# Side-chain changes in a minibinder against an HTH arsR-type domain-containing protein

The target was an HTH arsR-type domain-containing protein from unclassified candidate division NC10.

Target sequence: MVARHEAQAEFLQAVGQATRLRILEVLAEGERCVCDIQAAVGQQQSNVSKHLAILRRSGILAARREGGRVLYRLRNGRIPEFLRRLSDLVSRDFFGSVT

Starting binder sequence: EEEEEEEEEENIRMIRAMGEIVMSIMKRILKAAEGGSSEKRERAIKLIKEIREAFVEFAKKILEEN

Computed backbone of the complex, before any changes:
Amino acid sequence: MVARHEAQAEFLQAVGQATRLRILEVLAEGERCVCDIQAAVGQQQSNVSKHLAILRRSGILAARREGGRVLYRLRNGRIPEFLRRLSDLVSRDFFGSVT
Amino acid sequence: EEEEEEEEEENIRMIRAMGEIVMSIMKRILKAAEGGSSEKRERAIKLIKEIREAFVEFAKKILEEN
């Protein structure tokens, strides 16, 4: 086991998790299509689409088709509730300077 | 019956995925406190404990809804 490779993997995973957390925050306000999510997150479409697929397979997101578009929403109302609680906890002096 | 089982499996997958995100956040908090003052480390430990408790409550509510 090489410590350098392990640290690199943790960094890449943390960056990917930040993007997924941002997507969840955007969807906490309501159902959105990919274009709206991409615009709000401010990242490349391929990267956003990858994270959306991961979140959908995990059951965090539900997707439906409407007029040739795919709309995403948080599957369970407990998720935005939890995200608000998490945001309150981390907005204290611990995490806001690290994002 | 199939719908009920499928929903339960989706809930378990969702909880696991949310847990991975939470673990990533807690790891970042620990890294940020590494090498910091005694006060900063103490606050990080307290914050991690509160995050863990909030996630456990989240998971319980999801599982108890059914």
């Amino acid at each position: 086991m090489v410590a350098r490779h392990e640290a690199q993997a943790e960094f890449l995973q943390a960056v990917g998790q930040a993007t997924r957390l941002r997507i969840l925050e955007v969807l906490a306000e309501g159902e959105r299509c990919v274009c709206d999510i991409q615009a709000a997150v401010g990242q490349q479409q391929s990267n956003v689409s990858k994270h959306l697929a991961i979140l959908r397979r995990s059951g965090i997101l539900a997707a439906r088709r409407e007029g040739g578009r795919v709309l995403y929403r948080l599957r369970n109302g407990r998720i935005p509730e939890f995200l608000r609680r998490l945001s309150d906890l981390v907005s204290r002096d611990f995490f806001g300077s690290v994002t | 019956e199939e719908e009920e089982e499928e929903e339960e499996e989706e809930n378990i997958r969702m909880i696991r995925a949310m847990g991975e995100i939470v673990m990533s956040i807690m790891k970042r908090i620990l890294k940020a406190a590494e090498g910091g003052s005694s006060e900063k480390r103490e606050r990080a430990i307290k914050l991690i404990k509160e995050i863990r408790e909030a996630f456990v409550e989240f998971a319980k509510k999801i599982l108890e809804e059914n």

All structures and outcomes described here were computed predictions of the interface, not measurements.

## I62→V and E65→D

The first candidate carried the binder mutations I62→V and E65→D, and it outperformed the starting design in silico. In the binder's second helix, I62 had rested against target N76 and R78, whereas the smaller valine met only R78. Aspartate at position 65 preserved the salt bridge to that arginine. Shorter side chains may have fitted around it more comfortably, but their contributions could not be separated. Both were carried forward.

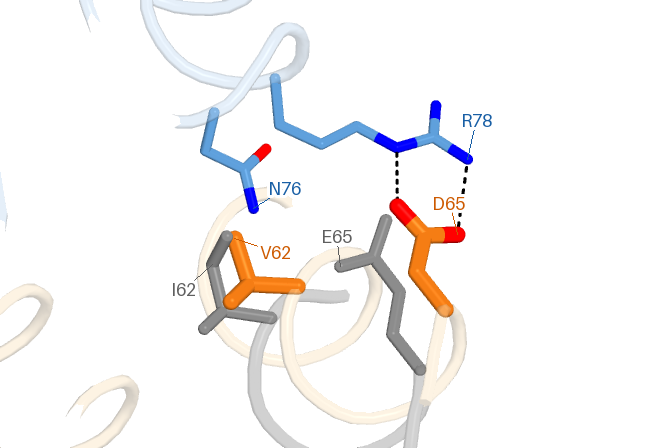
Binder I62→V and E65→D beside target N76 and R78, with old side chains in gray, new ones in orange and target residues in blue. Dashes in these pictures mark polar contacts in a single prediction; the text goes by what most predictions agree on, which may be fewer bonds.

## A32→Y and K40→I

With A32→Y and K40→I, predicted binding was about level with the best design so far. In the first helix, A32 had touched target F95; tyrosine instead reached target F11 and F94 and hydrogen-bonded to the backbone of target A7. In the second helix, isoleucine largely gave up the contact K40 had made with target F94. New contacts also formed elsewhere, without net benefit, and neither mutation was kept.

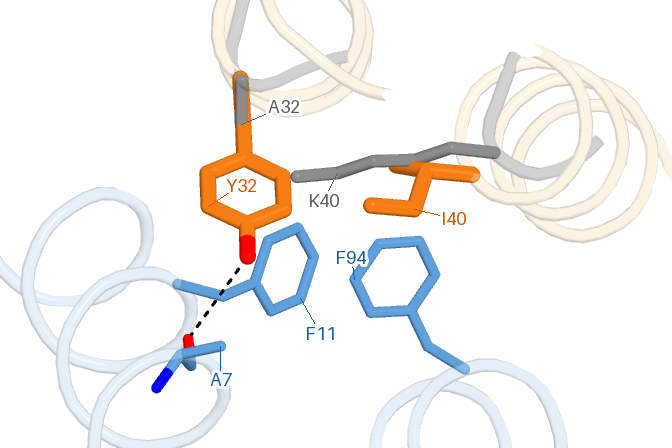
Binder A32→Y and K40→I near target A7, F11 and F94, with the old binder superimposed on the new pose.

## M18→Y and A44→N

The combination of M18→Y and A44→N was strongly disfavored by the calculation and was discarded. M18, in the first helix, had nestled among target I60, I79 and F82, while A44, in the second, had touched target F94. The candidate could not be placed reliably on the target. A rigid tyrosine may not have fitted where flexible methionine did, and polar asparagine may have been a poor neighbor for phenylalanine.

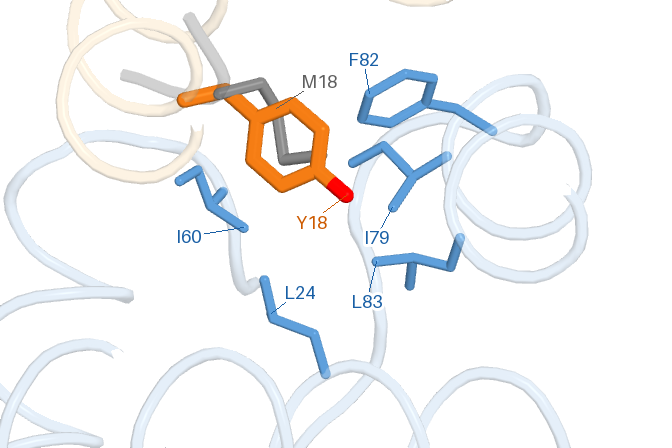
Binder M18→Y with target L24, I60, I79, F82 and L83.

## S24→N and I29→F

Introducing S24→N and I29→F into the first helix left predicted binding essentially unchanged. Asparagine lay against target Q17 as serine had, one polar side chain standing in for another. Phenylalanine retained the contacts of I29 with target F94 and F95 and extended to V90. The broader hydrophobic contact brought no evident advantage, and the best design so far stood.

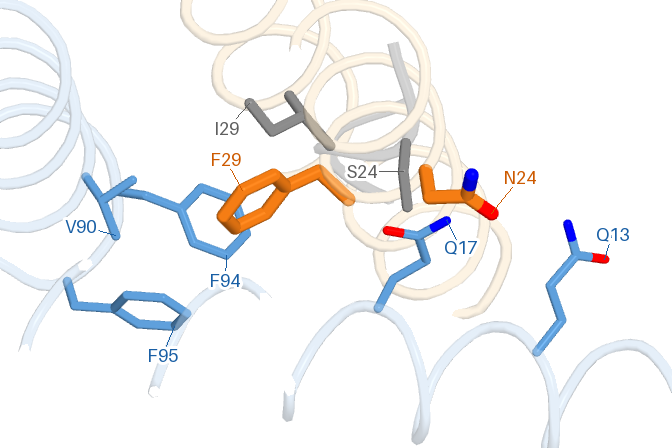
Binder I29→F and S24→N with target Q13, Q17, V90, F94 and F95.

## K40→D and E57→D

The second-helix pair K40→D and E57→D was neither favored nor disfavored by the calculation. Aspartate at position 40 lost lysine's contact with target F94, suggesting that this contact mattered little. At position 57, the shorter acid still formed a salt bridge with target R85. Neither mutation was retained.

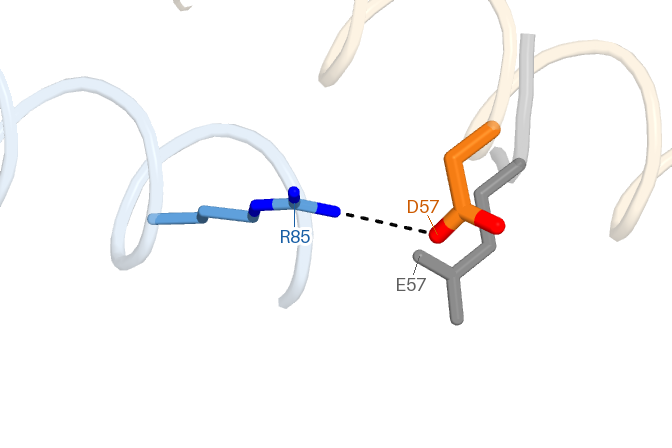
Binder E57→D beside target R85.

## I29→V and L47→I

A candidate bearing I29→V and L47→I performed in silico much like the best design so far. The smaller valine stayed against target F94 but let go of F95. In the second helix, isoleucine also kept target F94 while trading L89 for D93, and binder I51 picked up target L89. These conservative mutations seemed merely to redistribute the packing, and they were not adopted.

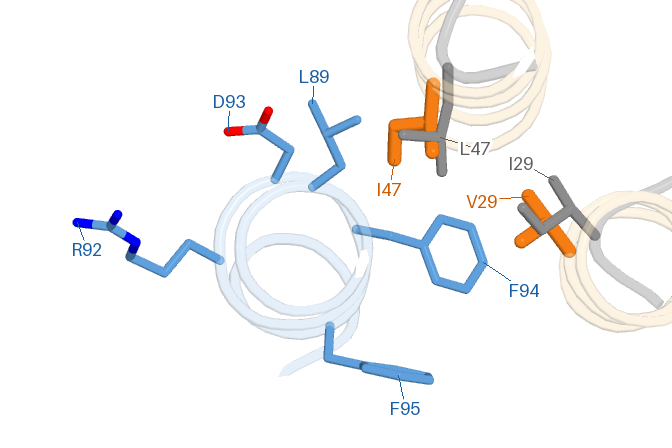
Binder L47→I and I29→V with target L89, R92, D93, F94 and F95.

## V22→A and R28→G

Trimming the first helix with V22→A and R28→G made no appreciable difference to predicted binding. V22 had leaned on target F82, which alanine scarcely reached. R28 had only grazed target Q17, A18 and F95, and glycine made no lasting contact. Neither original side chain appeared essential in this setting, though both stayed in the design.

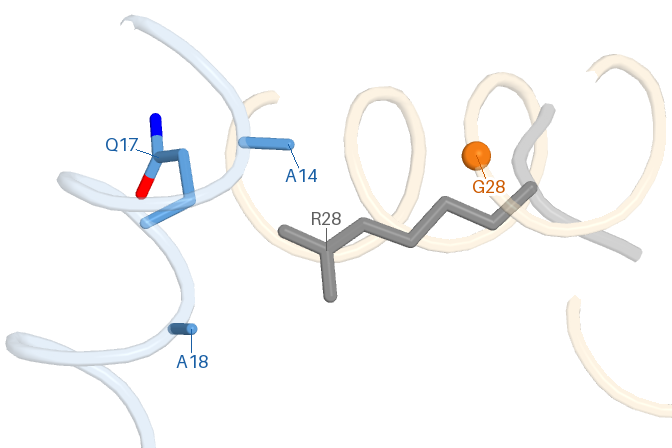
Binder R28→G near target A14, Q17 and A18.

## E50→R and F58→H

The candidate with E50→R and F58→H, both in the second helix, was predicted to bind worse and was set aside. Arginine still touched target L89, but it forfeited the salt bridge from E50 to target R92 and brought a positive charge near target R85. Histidine kept the contacts of F58 with target R78, I79 and F82 and added a hydrogen bond to the R78 backbone, while binder A54 lost touch with F82. Charge repulsion, a more polar ring on a hydrophobic surface, or both could have been responsible.

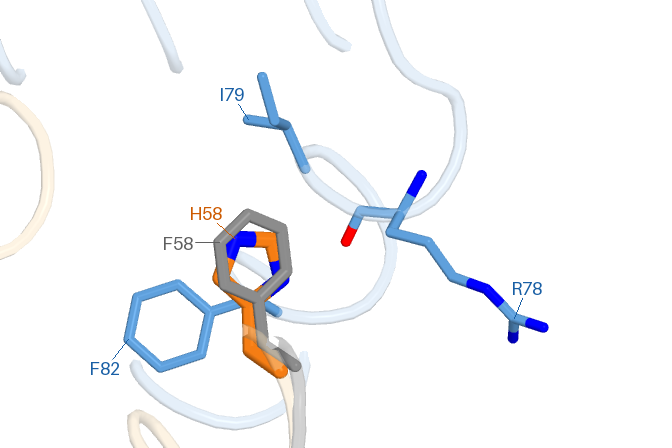
Binder F58→H with target R78, I79 and F82.

## M18→P and K40→M

Predicted binding was far weaker with M18→P and K40→M, and neither was kept. M18 had engaged target I60, I79 and F82, and K40 had met target F94, but no dependable arrangement emerged for the mutated complex. Proline lacks the backbone amide hydrogen that a helix uses, so it may have distorted the first helix as well as removing methionine's reach. The effect of K40→M was not isolated.

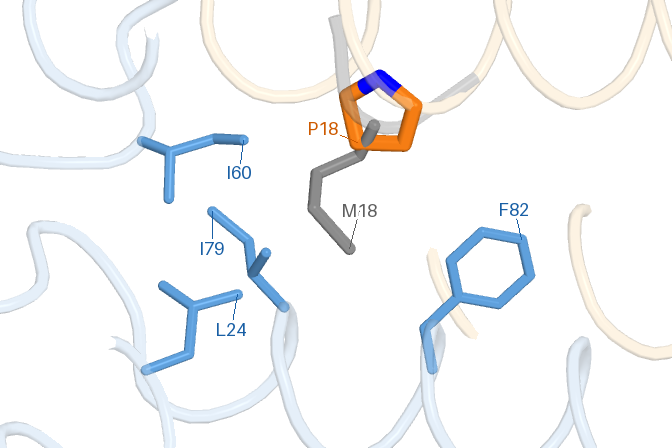
Binder M18→P with target L24, I60, I79 and F82.

## G35→Q and E57→D

Pairing G35→Q with E57→D gave about the same predicted binding as the best design so far. Binder position 35, in a loop, had no persistent target partner as either glycine or glutamine. Aspartate again maintained the salt bridge to target R85, suggesting that either acid could serve. Binder L47 slipped away from target F94 at no apparent net cost. The pair was not carried forward.

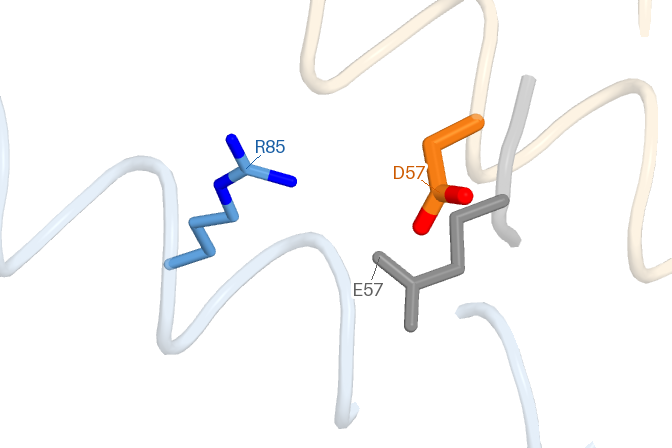
Binder E57→D next to target R85.

## M14→R and A54→I

The candidate combining M14→R and A54→I underperformed severely in silico and was dropped. In the first helix, M14 had lain against target G59, I60, N76 and I79, its backbone hydrogen-bonded to that of target S58. In the second, A54 had sat against target F82 and R85. The new complex was too uncertain to interpret. Arginine may have put a charge into a largely nonpolar site, and branched isoleucine may have crowded a space suited to alanine.

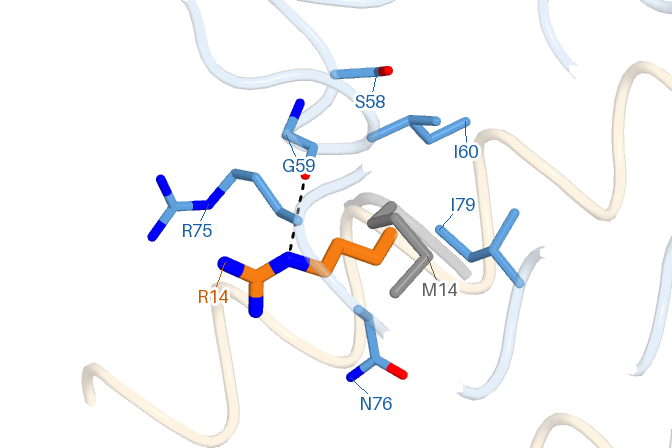
Binder M14→R with target S58, G59, I60, R75, N76 and I79.

## M18→K and K40→L

With M18→K and K40→L, the binder was predicted to bind far worse, and both mutations were rejected. No trustworthy pose showed what became of the contacts of M18 with target I60, I79 and F82, or of K40 with target F94. Lysine is long and flexible like methionine, but burying its charge among hydrophobic residues would probably be costly. Earlier tolerance at position 40 was consistent with this reading, without proving it.

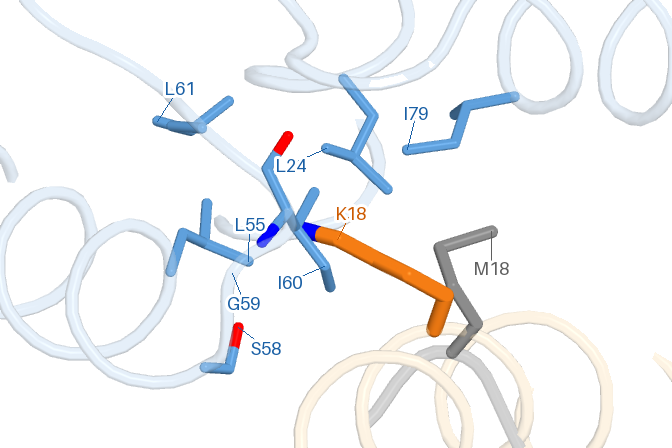
Binder M18→K, superimposed on the earlier design's pose, with target L24, L55, S58, G59, I60, L61 and I79.

## I25→L and E53→Q

The mutations I25→L and E53→Q were favored by the calculation. In the first helix, I25 had contacted target L21, whereas leucine reached target L86 and V98. Moving the side-chain branch away from the backbone may have suited this hydrophobic surface, and leucine also favors helices. Position 53, in the second helix, had no regular target contact before or after, although removing its charge could have contributed. Both mutations joined the best design so far.

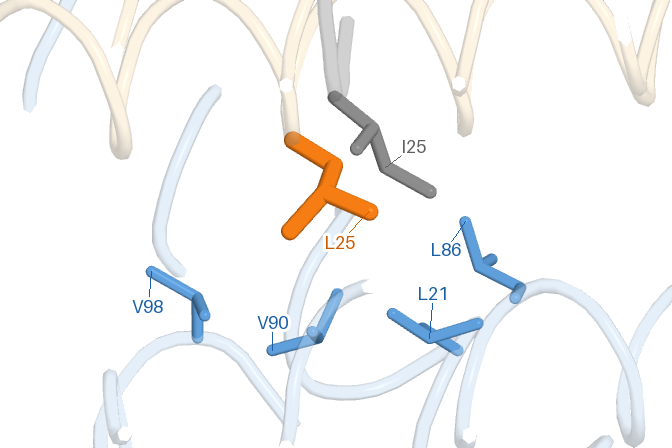
Binder I25→L with target L21, L86, V90 and V98.

## M18→I and K60→N

A candidate with M18→I and K60→N underperformed the updated design in silico. M18 had spanned target L24, I60, I79 and F82, but isoleucine reached only I60 and F82. Position 60, in the second helix, did not engage the target in either form. Hydrophobicity alone seemed insufficient at position 18 without methionine's length and flexibility, though an indirect effect of K60→N remained possible. Neither mutation was kept.

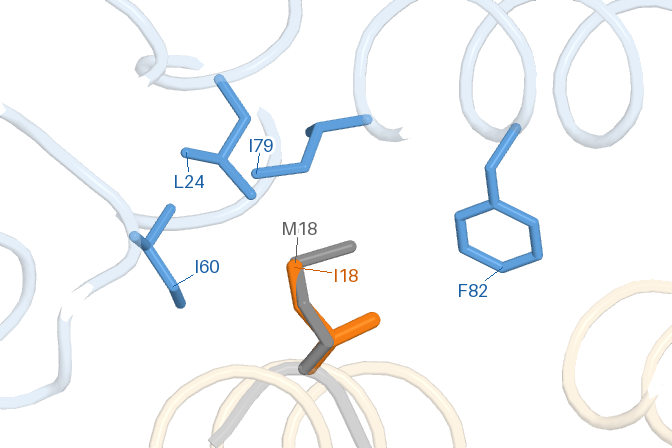
Binder M18→I with target L24, I60, I79 and F82.

## I21→Q and K61→G

Together, I21→Q and K61→G made predicted binding much weaker and were discarded. In the first helix, glutamine kept isoleucine's contact with target L21 and added R20, but placed a polar amide near a hydrophobic side chain. In the second, glycine lost the salt bridge from K61 to target E81 and the side-chain packing against target R78. A backbone hydrogen bond to R78 and new contacts elsewhere did not compensate. Either mutation could have been costly, and glycine may also have loosened the helix.

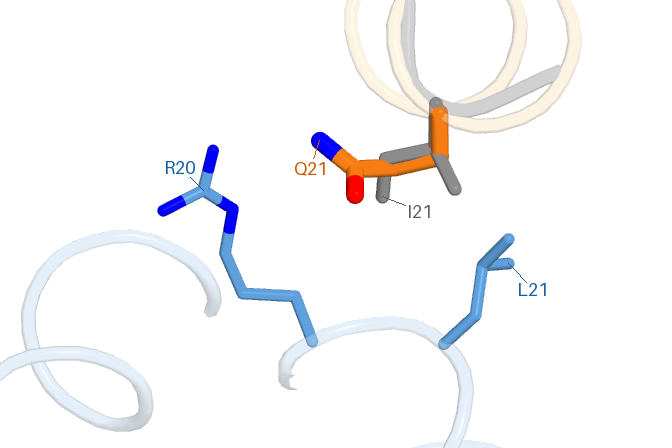
Binder I21→Q beside target R20 and L21, with the old binder superimposed on the new pose.

## E1→S and E10→R

The candidate carrying E1→S and E10→R was predicted to bind better and became the best design so far. The binder's first residue formed no stable target contact as glutamate or serine. In the first helix, E10 had made a salt bridge with target R75; arginine instead lay against R75 despite their like charges. Arginines can stack, and both mutations reduced the acidity of the binder's glutamate-rich N terminus, but the contacts did not explain the gain.

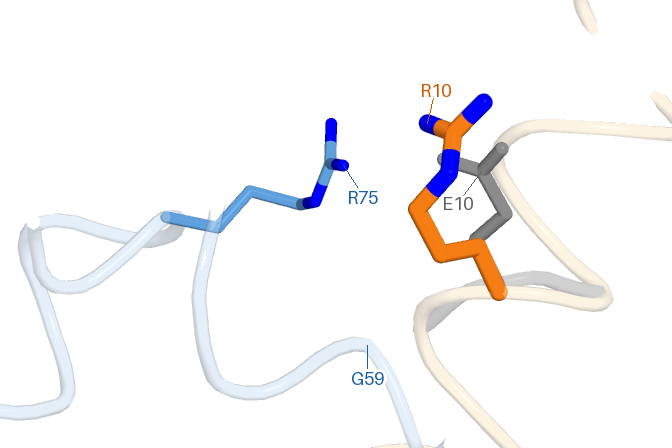
Binder E10→R near target G59 and R75.

## R13→I and V22→A

The first-helix mutations R13→I and V22→A were heavily disfavored by the calculation and were not retained. Isoleucine still touched target S58 but lost the hydrogen bond from R13 to the backbone of target R57, while alanine hardly reached target F82. Contacts shifted along the helix: binder M18 lost target L24, binder I21 moved from target L21 to V15, and binder S24 from target Q17 to A14. Because V22→A had been tolerated earlier, the hydrogen bond may have helped position the helix, although R13→I was never tested alone.

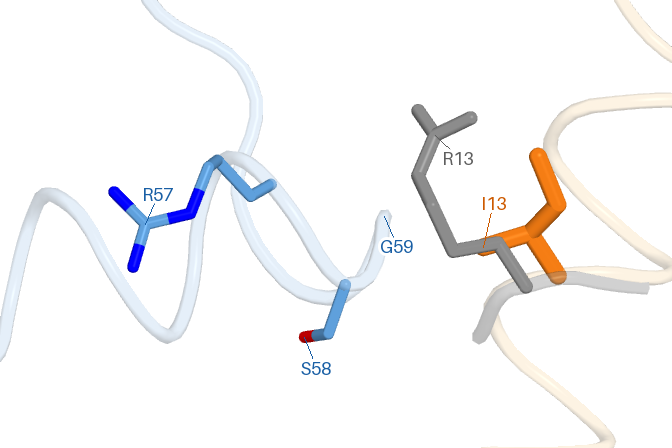
Binder R13→I with target R57, S58 and G59.

## The resulting design

The best design overall carried E1→S, E10→R, I25→L, E53→Q, I62→V and E65→D. It was predicted to bind far better than the starting design, and its interface was modelled with confidence.

Final binder sequence: SEEEEEEEERNIRMIRAMGEIVMSLMKRILKAAEGGSSEKRERAIKLIKEIRQAFVEFAKKVLEDN

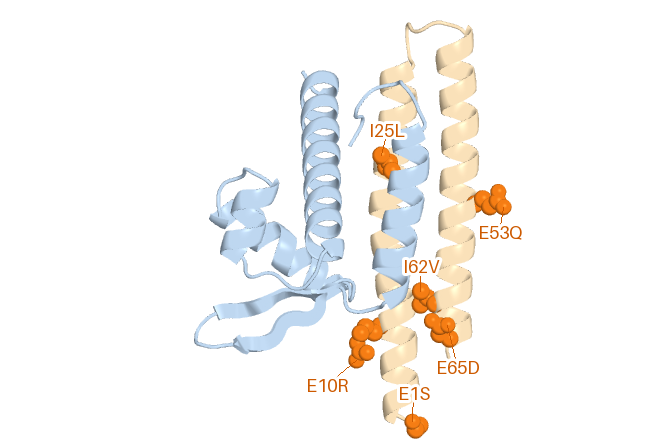
The whole final complex, with the target in pale blue, the binder in pale orange and side chains that differ from the start as orange spheres.

## What the target wants from a binder

The predictions favored a hydrophobic face, spread over two helices, that covered target L21, L24, I60, I79, F82 and L86. The clearest preference was for long, flexible, uncharged methionine at binder position 18, since candidates with tyrosine, proline, lysine or isoleucine there all underperformed. The favored designs surrounded it with nonpolar M14, I21 and L25, small A54 and aromatic F58. Because mutations came in pairs, these individual preferences remained inferences.

Around that core, the calculation favored binder R13 hydrogen-bonded to the target backbone, K61 paired with target E81, and compact V62 and acidic D65 beside target R78. Binder R10 was favored in company with S1, while positions 24, 28, 29, 32, 35, 40, 47 and 57 tolerated the mutations tried. The predictions argued against charged or polar groups in the core, extra bulk at position 54, a positive charge at position 50 near target R85, and proline or glycine in place of well-engaged helical residues.